The target is a NusB/RsmB/TIM44 domain-containing protein from Cyanophyceae, possibly a single domain of it, with the sequence: MTSSNNPRQLAFLALQTIYRRGQFADIALDKHLNQMCLSPVDRRLATELVYGCVRRARSLDALIDQLAKKPANQQPPDLRIILHLGLYQLGYLTQIPAAAGVNTTVELARHSSLTGLTGLVNGILRQYLRQCSDQISPKAVPPEIVTSELVTSEPVTPKGHSPFFQGLDGLRIPPTN

Its site combines helical and loop surfaces, on which aromatic and charged side chains lie close together. The starting design is a helical minibinder of 63 residues: SREEKFRDLVDLVAMFFYRLEPSPGDPEELKRRVKEELRKEGYTEEEIEKAFKIVEERRKARQ

Predicted complex (target, then binder):
Amino acid sequence: MTSSNNPRQLAFLALQTIYRRGQFADIALDKHLNQMCLSPVDRRLATELVYGCVRRARSLDALIDQLAKKPANQQPPDLRIILHLGLYQLGYLTQIPAAAGVNTTVELARHSSLTGLTGLVNGILRQYLRQCSDQISPKAVPPEIVTSELVTSEPVTPKGHSPFFQGLDGLRIPPTN
Amino acid sequence: SREEKFRDLVDLVAMFFYRLEPSPGDPEELKRRVKEELRKEGYTEEEIEKAFKIVEERRKARQ
């Protein structure tokens, strides 16, 4: 694993603990952050990935259901986590270039004993990008609005999307001065 | 169930504290708005207050 992918590796380990053992996200994240030396920027990325995936787990599962042959609940658990991380970066973290989001997620799968599935991961993530491009045409929209809508809107309405996530998706973190 | 929904609530509250931490706005007003949205989502006042207390205590313990 390259040093540039350490925050994604940390997020993967934390999500394993959360999804497999029912650990709270803040506790799992604190444990792994204390065990790995990350820069402040990398700590923020790992933290954003963990909370983002937990918050949007049902939406991310719905994307897997649409993009893969098997539904999310029939995927290997580690593959589901990898796909959550990849789809979250591509769908919600607009500051990450799409190629970087795909490549780092494929590399994460390779280092997580999923080497035989890296082609599947790559294919699913690139299919997601094609669907986003086909459904959303860029228009002249102010940058603040575009960024917010990309974070809160998805190319496809996820199956099983809970009303409690809909209400909270509209809340924005004010920019840091 | 119900336990899983409450655990999801605690994680949502922790996430909001993380995202509000760098915010320049009034943190008490932002918390009030988050609590209002959680009530609209169907969480009870008791669940919301308990989740906030748990997360606030955990954040203080990390200092």
């Amino acid at each position: 694993m390259t040093s540039s992918n350490n925050p994604r590796q940390l997020a993967f380990l934390a999500l394993q603990t959360i999804y497999r053992r029912g650990q709270f996200a803040d506790i799992a994240l604190d444990k792994h952050l204390n065990q790995m030396c990350l820069s402040p920027v990398d700590r923020r990325l790992a933290t954003e990935l963990v909370y983002g995936c937990v918050r949007r787990a049902r939406s991310l599962d719905a994307l897997i259901d649409q993009l893969a042959k098997k539904p999310a609940n029939q995927q290997p658990p580690d593959l589901r986590i990898i796909l959550h991380l990849g789809l979250y970066q591509l769908g919600y973290l607009t500051q990450i270039p799409a190629a970087a989001g795909v490549n780092t997620t494929v590399e994460l799968a390779r280092h997580s004993s999923l080497t035989g599935l890296t082609g599947l991961v790559n294919g699913i993530l690139r299919q997601y990008l094609r669907q986003c491009s086909d459904q959303i045409s860029p228009k002249a929209v102010p940058p603040e609005i575009v960024t917010s809508e990309l974070v809160t809107s998805e190319p496809v309405t996820p199956k099983g999307h809970s009303p409690f996530f809909q209400g909270l998706d509209g809340l924005r973190i004010p920019p840091t001065n | 169930s119900r336990e899983e929904k409450f655990r999801d609530l605690v994680d949502l509250v922790a996430m909001f504290f993380y995202r509000l931490e760098p915010s320049p706005g009034d943190p008490e007003e932002l918390k009030r708005r988050v609590k209002e949205e959680l009530r609209k989502e169907g969480y009870t006042e008791e669940e919301i207050e308990k989740a906030f207390k748990i997360v606030e205590e955990r954040r203080k313990a990390r200092q």

All structures and binding outcomes described here come from computational prediction, not measurement. Initially, the binder's first helix lies against target residues G22 and F24 to D26, and extends past R44, T47, E48, Y51 and R55. Its third helix offers arginines to the target's D26 and D30. Each mutant is made from the working design, meaning the best binder design so far.

The first mutation, D11N, is predicted to push binding sharply upward. In helix 1, D11 hydrogen-bonds to the backbone of target A25 but sits near the similarly charged target D26. Asparagine keeps that bond and, in a shifted pose, rests against target V54 instead of F24. Relief of charge repulsion probably explains the gain, and D11N is carried forward.

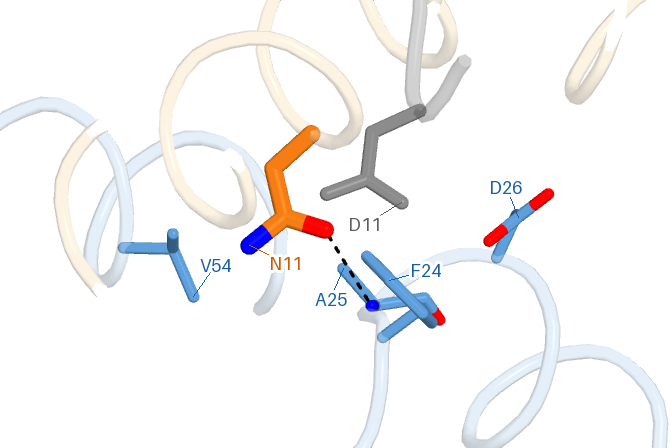
D11N is shown with the old side chain in gray, the new one in orange, and target F24, A25, D26 and V54 in blue. Dashes in these pictures mark polar contacts in a single prediction; the text goes by what most predictions agree on, which may be fewer bonds.

Combining N11D, P22Q, R33L and V34A gives a looser predicted binder than the working design. Position 11 again places a negative charge beside target D26, and binder Y18 loses its hydrogen bond to the target's R44 backbone. Binder A34 meets target F165, while the other new residues make little or no contact. The restored charge is the likeliest cause, although this mutant does not isolate it, and the set is discarded.

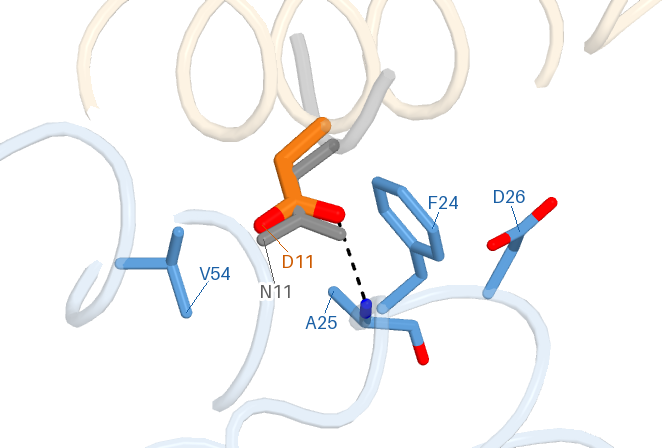
N11D is shown with target F24, A25, D26 and V54.

Relative to the working design, V34A alone leaves the modelled association about the same. The valine, in helix 2, only grazes target F164 and L168, and alanine still grazes F164, so there seems to be little to lose. The mutation is not retained.

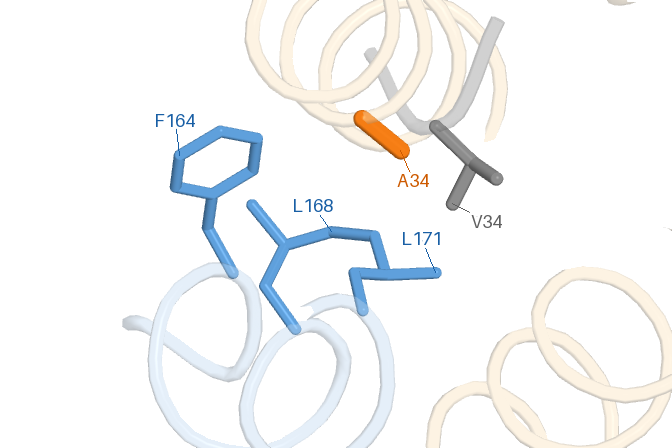
V34A is shown with target F164, L168 and L171.

A14L drives computed binding steeply downward. The helix 1 alanine fits against target D26 and Y51, whereas the leucine mutant cannot be placed reliably on the target. The space probably accommodates a methyl group and little more, and alanine stays.

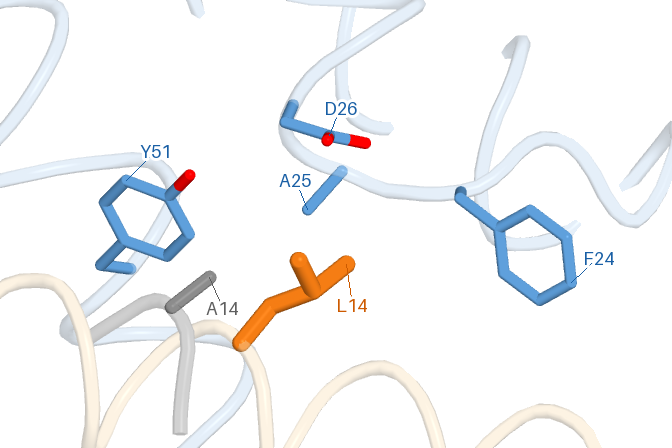
A14L is shown with target F24, A25, D26 and Y51.

M15Y is expected to make the binder neither tighter nor looser. Although the pose moves, tyrosine lies against target Y51 and R55 as methionine does. Either side chain apparently covers this surface from helix 1, and the working design is unchanged.

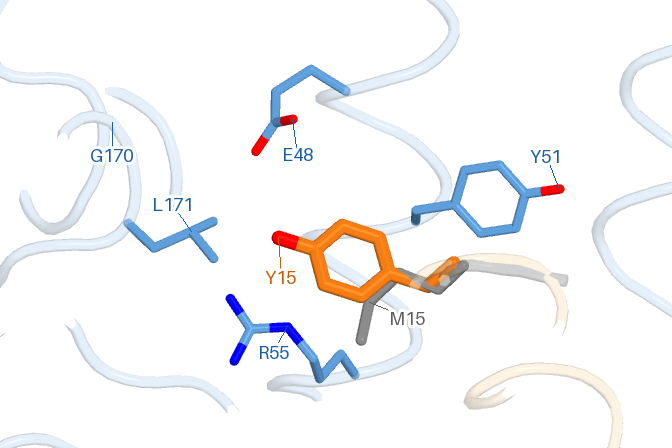
M15Y is shown with target E48, Y51 and R55.

Compared with the working design, R19N weakens the predicted association. Arginine reaches from helix 1 to form a salt bridge with target E48 and also contacts L150, while the shorter, neutral asparagine merely brushes target L171. Loss of the charge pair plausibly accounts for the decline, and arginine is kept.

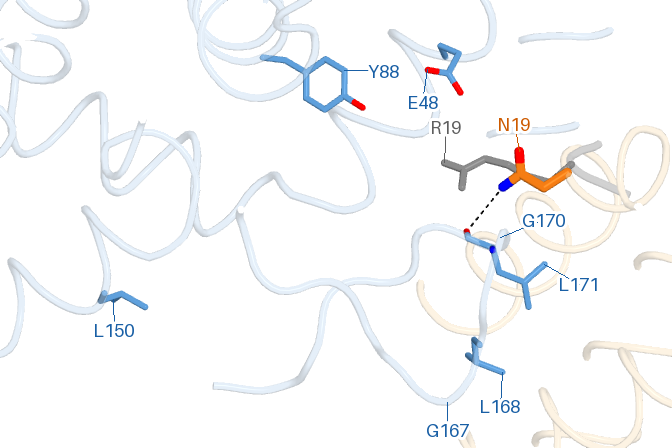
R19N is shown with target E48, L150 and L171.

Together, L30F and R62N push modelled binding far downward. Binder L30, in helix 2, has no stable target contact, whereas R62, in helix 3, forms a salt bridge with target D30. The mutant has no dependable bound arrangement and is dropped. Removal of the bridge is a reasonable suspect, but the two mutations are not separated here.

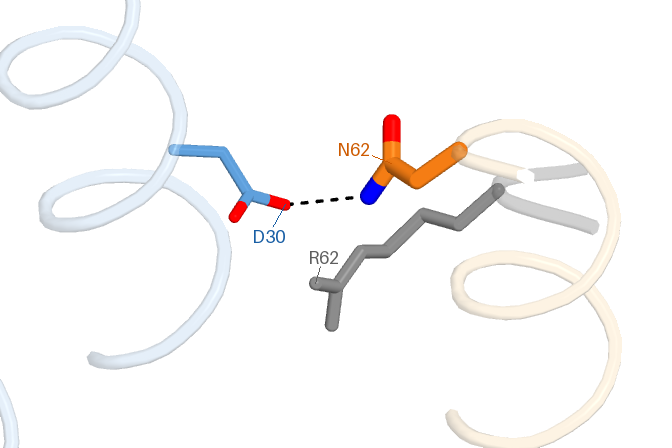
R62N is shown with target D30.

V34W yields a binder predicted to be looser than the working design. Despite its size, tryptophan makes no lasting target contact in place of the valine's light touch on F164 and L168. The shifted pose lets binder Y18 hydrogen-bond to target E48, but also brings binder R19 near target R55, where repulsion may outweigh that gain. The mutant is set aside.

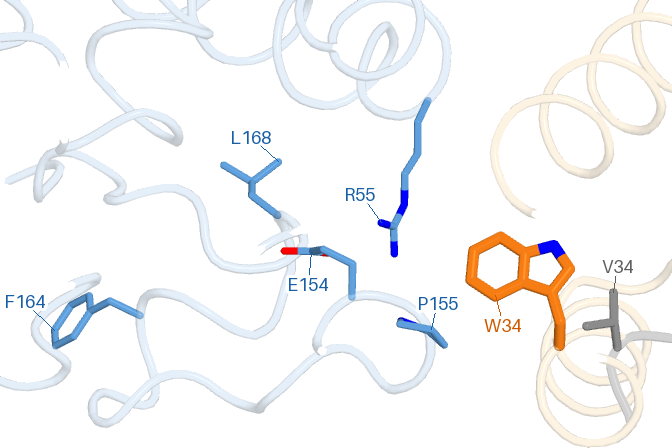
V34W is shown with target R55, F164 and L168.

Relative to the working design, N11E greatly weakens the computed association. Asparagine bonds to the target's A25 backbone and fits against V54, but with glutamate no reliable complex emerges. A longer side chain that returns negative charge to the vicinity of target D26 is presumably a poor fit, so asparagine remains.

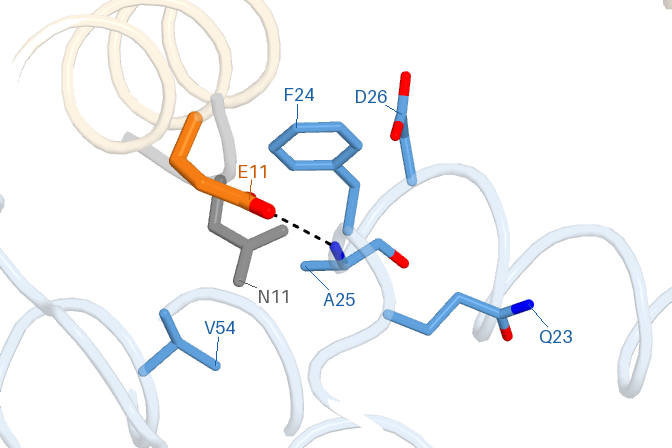
N11E is shown with target A25, D26 and V54.

The combination of M15Y, Y18F, P22Q and V55I moves predicted binding upward. Binder Y15 keeps the contacts with target Y51 and R55 and adds a hydrogen bond to R55. Binder F18, lacking a hydroxyl, gives up the bond to the target's R44 backbone but lies against E48 as well as T47 and Y51. Binder Q22 and I55 newly skim target R44 and D26, respectively, and the shifted pose adds packing against target I173 and T176. Since M15Y alone makes little difference, the gain seems to require at least one other mutation. All four are carried forward.

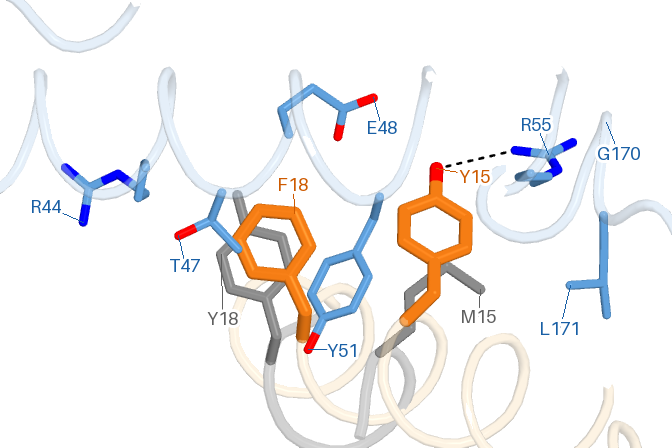
M15Y and Y18F are shown with target R44, T47, E48, Y51 and R55.

I55Y is expected to make the binder looser. Either side chain at this helix 3 position scarcely reaches target D26, but with tyrosine the pose moves. Binder K5 and L38 leave target T176 and I173, and binder R62 loses a hydrogen bond to the target's D26 backbone. The cost of the larger ring therefore appears indirect, and isoleucine is retained.

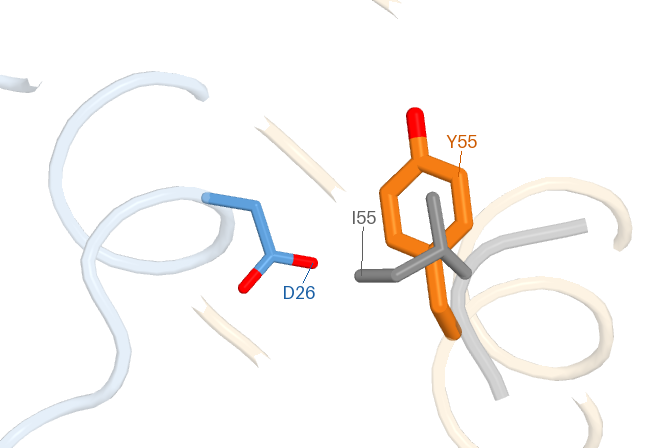
I55Y is shown with target D26.

Against the working design, L30F alone does not appreciably alter the modelled association. Neither residue engages the target steadily, and some packing on target I173 and T176 disappears without evident cost. The mutation is not adopted. Its neutrality points toward R62N as the damaging member of the earlier pair, although the background now differs.

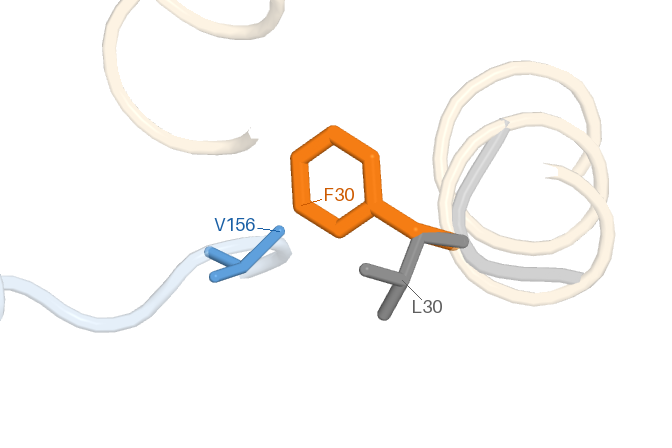
L30F is shown with target V156, with the old binder laid onto the new pose.

P24S and V34A together raise computed binding. Position 24, in a binder loop, has no persistent target contact before or after, while position 34 exchanges packing on target L168 for a faint contact with L171. These contacts do not explain the improvement. V34A was neutral in an earlier background and P24S is untested alone, so both enter the working design without individual credit.

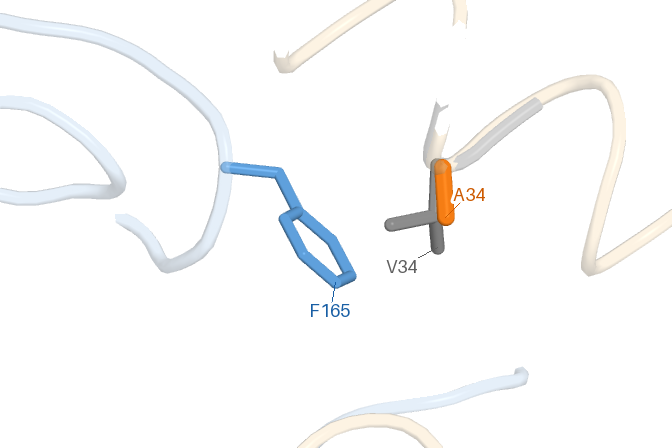
V34A is shown with target F165, with the old binder laid onto the new pose.

N11W produces a far looser predicted binder. In place of a complex with asparagine tucked against target A25 and V54, there is no trustworthy placement at all. Tryptophan is uncharged, which suggests that this position is sensitive to bulk as well as to negative charge. The mutant is rejected.

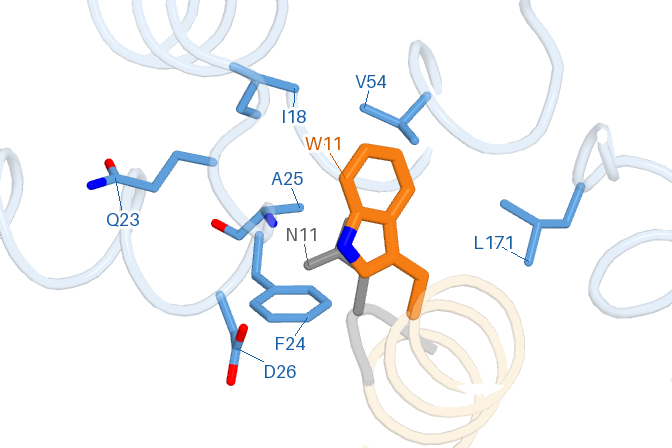
N11W is shown with target F24, A25, D26 and V54.

Relative to the working design, L12A strengthens the predicted association. In helix 1, leucine contacts target R55 and I173, and alanine keeps only R55. As the pose adjusts, binder Y15 meets target G52 and hydrogen-bonds to Y88, and binder E41 forms a salt bridge with target R55, though binder R62 loses one with target D26. The smaller residue may let its neighbours settle more favorably, and L12A is carried forward.

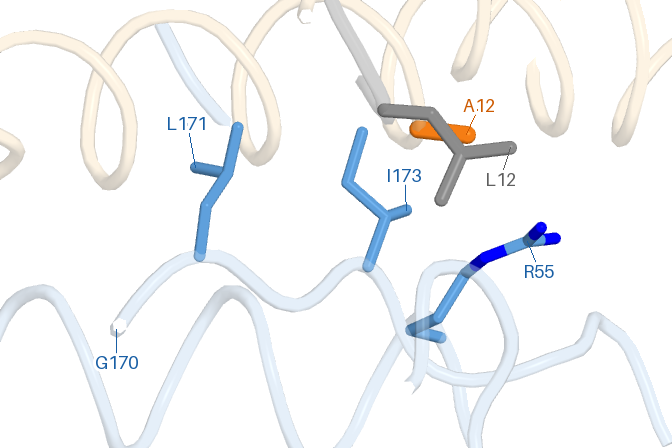
L12A is shown with target R55, L171 and I173.

R7H, V10W, F16V and Q22W together send modelled binding sharply downward. Each new residue nevertheless gains contact: H7 with target Q23, W10 with target D26, V16 with target F164 and F165, and W22 with target R44. Binder D8 also pairs with target R58, while the binder's own R58 loses its packing on target F24 and I27. That loss may matter, but the contacts do not readily explain so large a decline, and no single mutation can be blamed. None is kept.

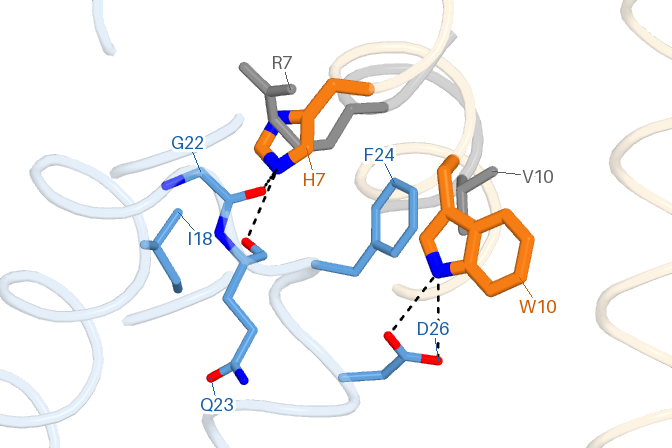
R7H and V10W are shown with target G22, Q23, F24 and D26.

The best design overall carries D11N, L12A, M15Y, Y18F, P22Q, P24S, V34A and V55I, and is predicted to bind far better than the start. Its sequence is: SREEKFRDLVNAVAYFFFRLEQSSGDPEELKRRAKEELRKEGYTEEEIEKAFKIIEERRKARQ

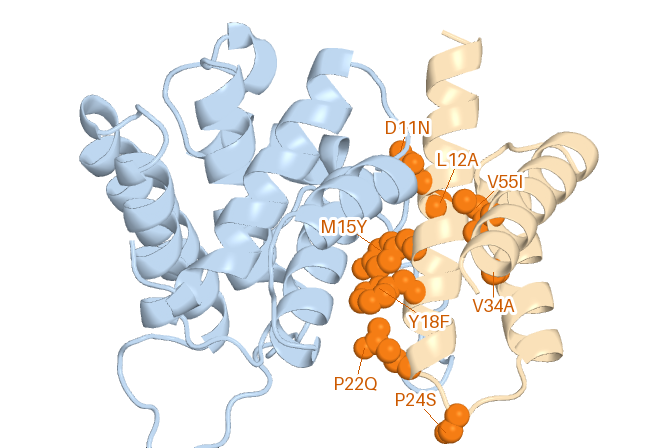
The final complex is shown with the target in pale blue, the binder in pale orange and the side chains that differ from the start as orange spheres.

For this target, the predictions favor an interface carried by the binder's first helix. Position 11 is best served by a compact, neutral side chain that hydrogen-bonds to the target's A25 backbone, as asparagine does. Alanine is preferred to leucine at position 12, against target R55, and especially at position 14, against target D26 and Y51. The binder's aromatic Y15 and F18 cover the surface around target Y51, although their benefit is seen only within a group of mutations, and binder R7 and V10 lie against target F24.

Around this core, the predictions favor complementary charges, pairing binder R19, E41, R58 and R62 with target E48, R55, D26 and D30, respectively. They disfavor acidic or bulky residues at position 11, removal of the arginine at 19 and probably at 62, and large aromatic rings at 34 and 55, even though those two positions have little contact with the target.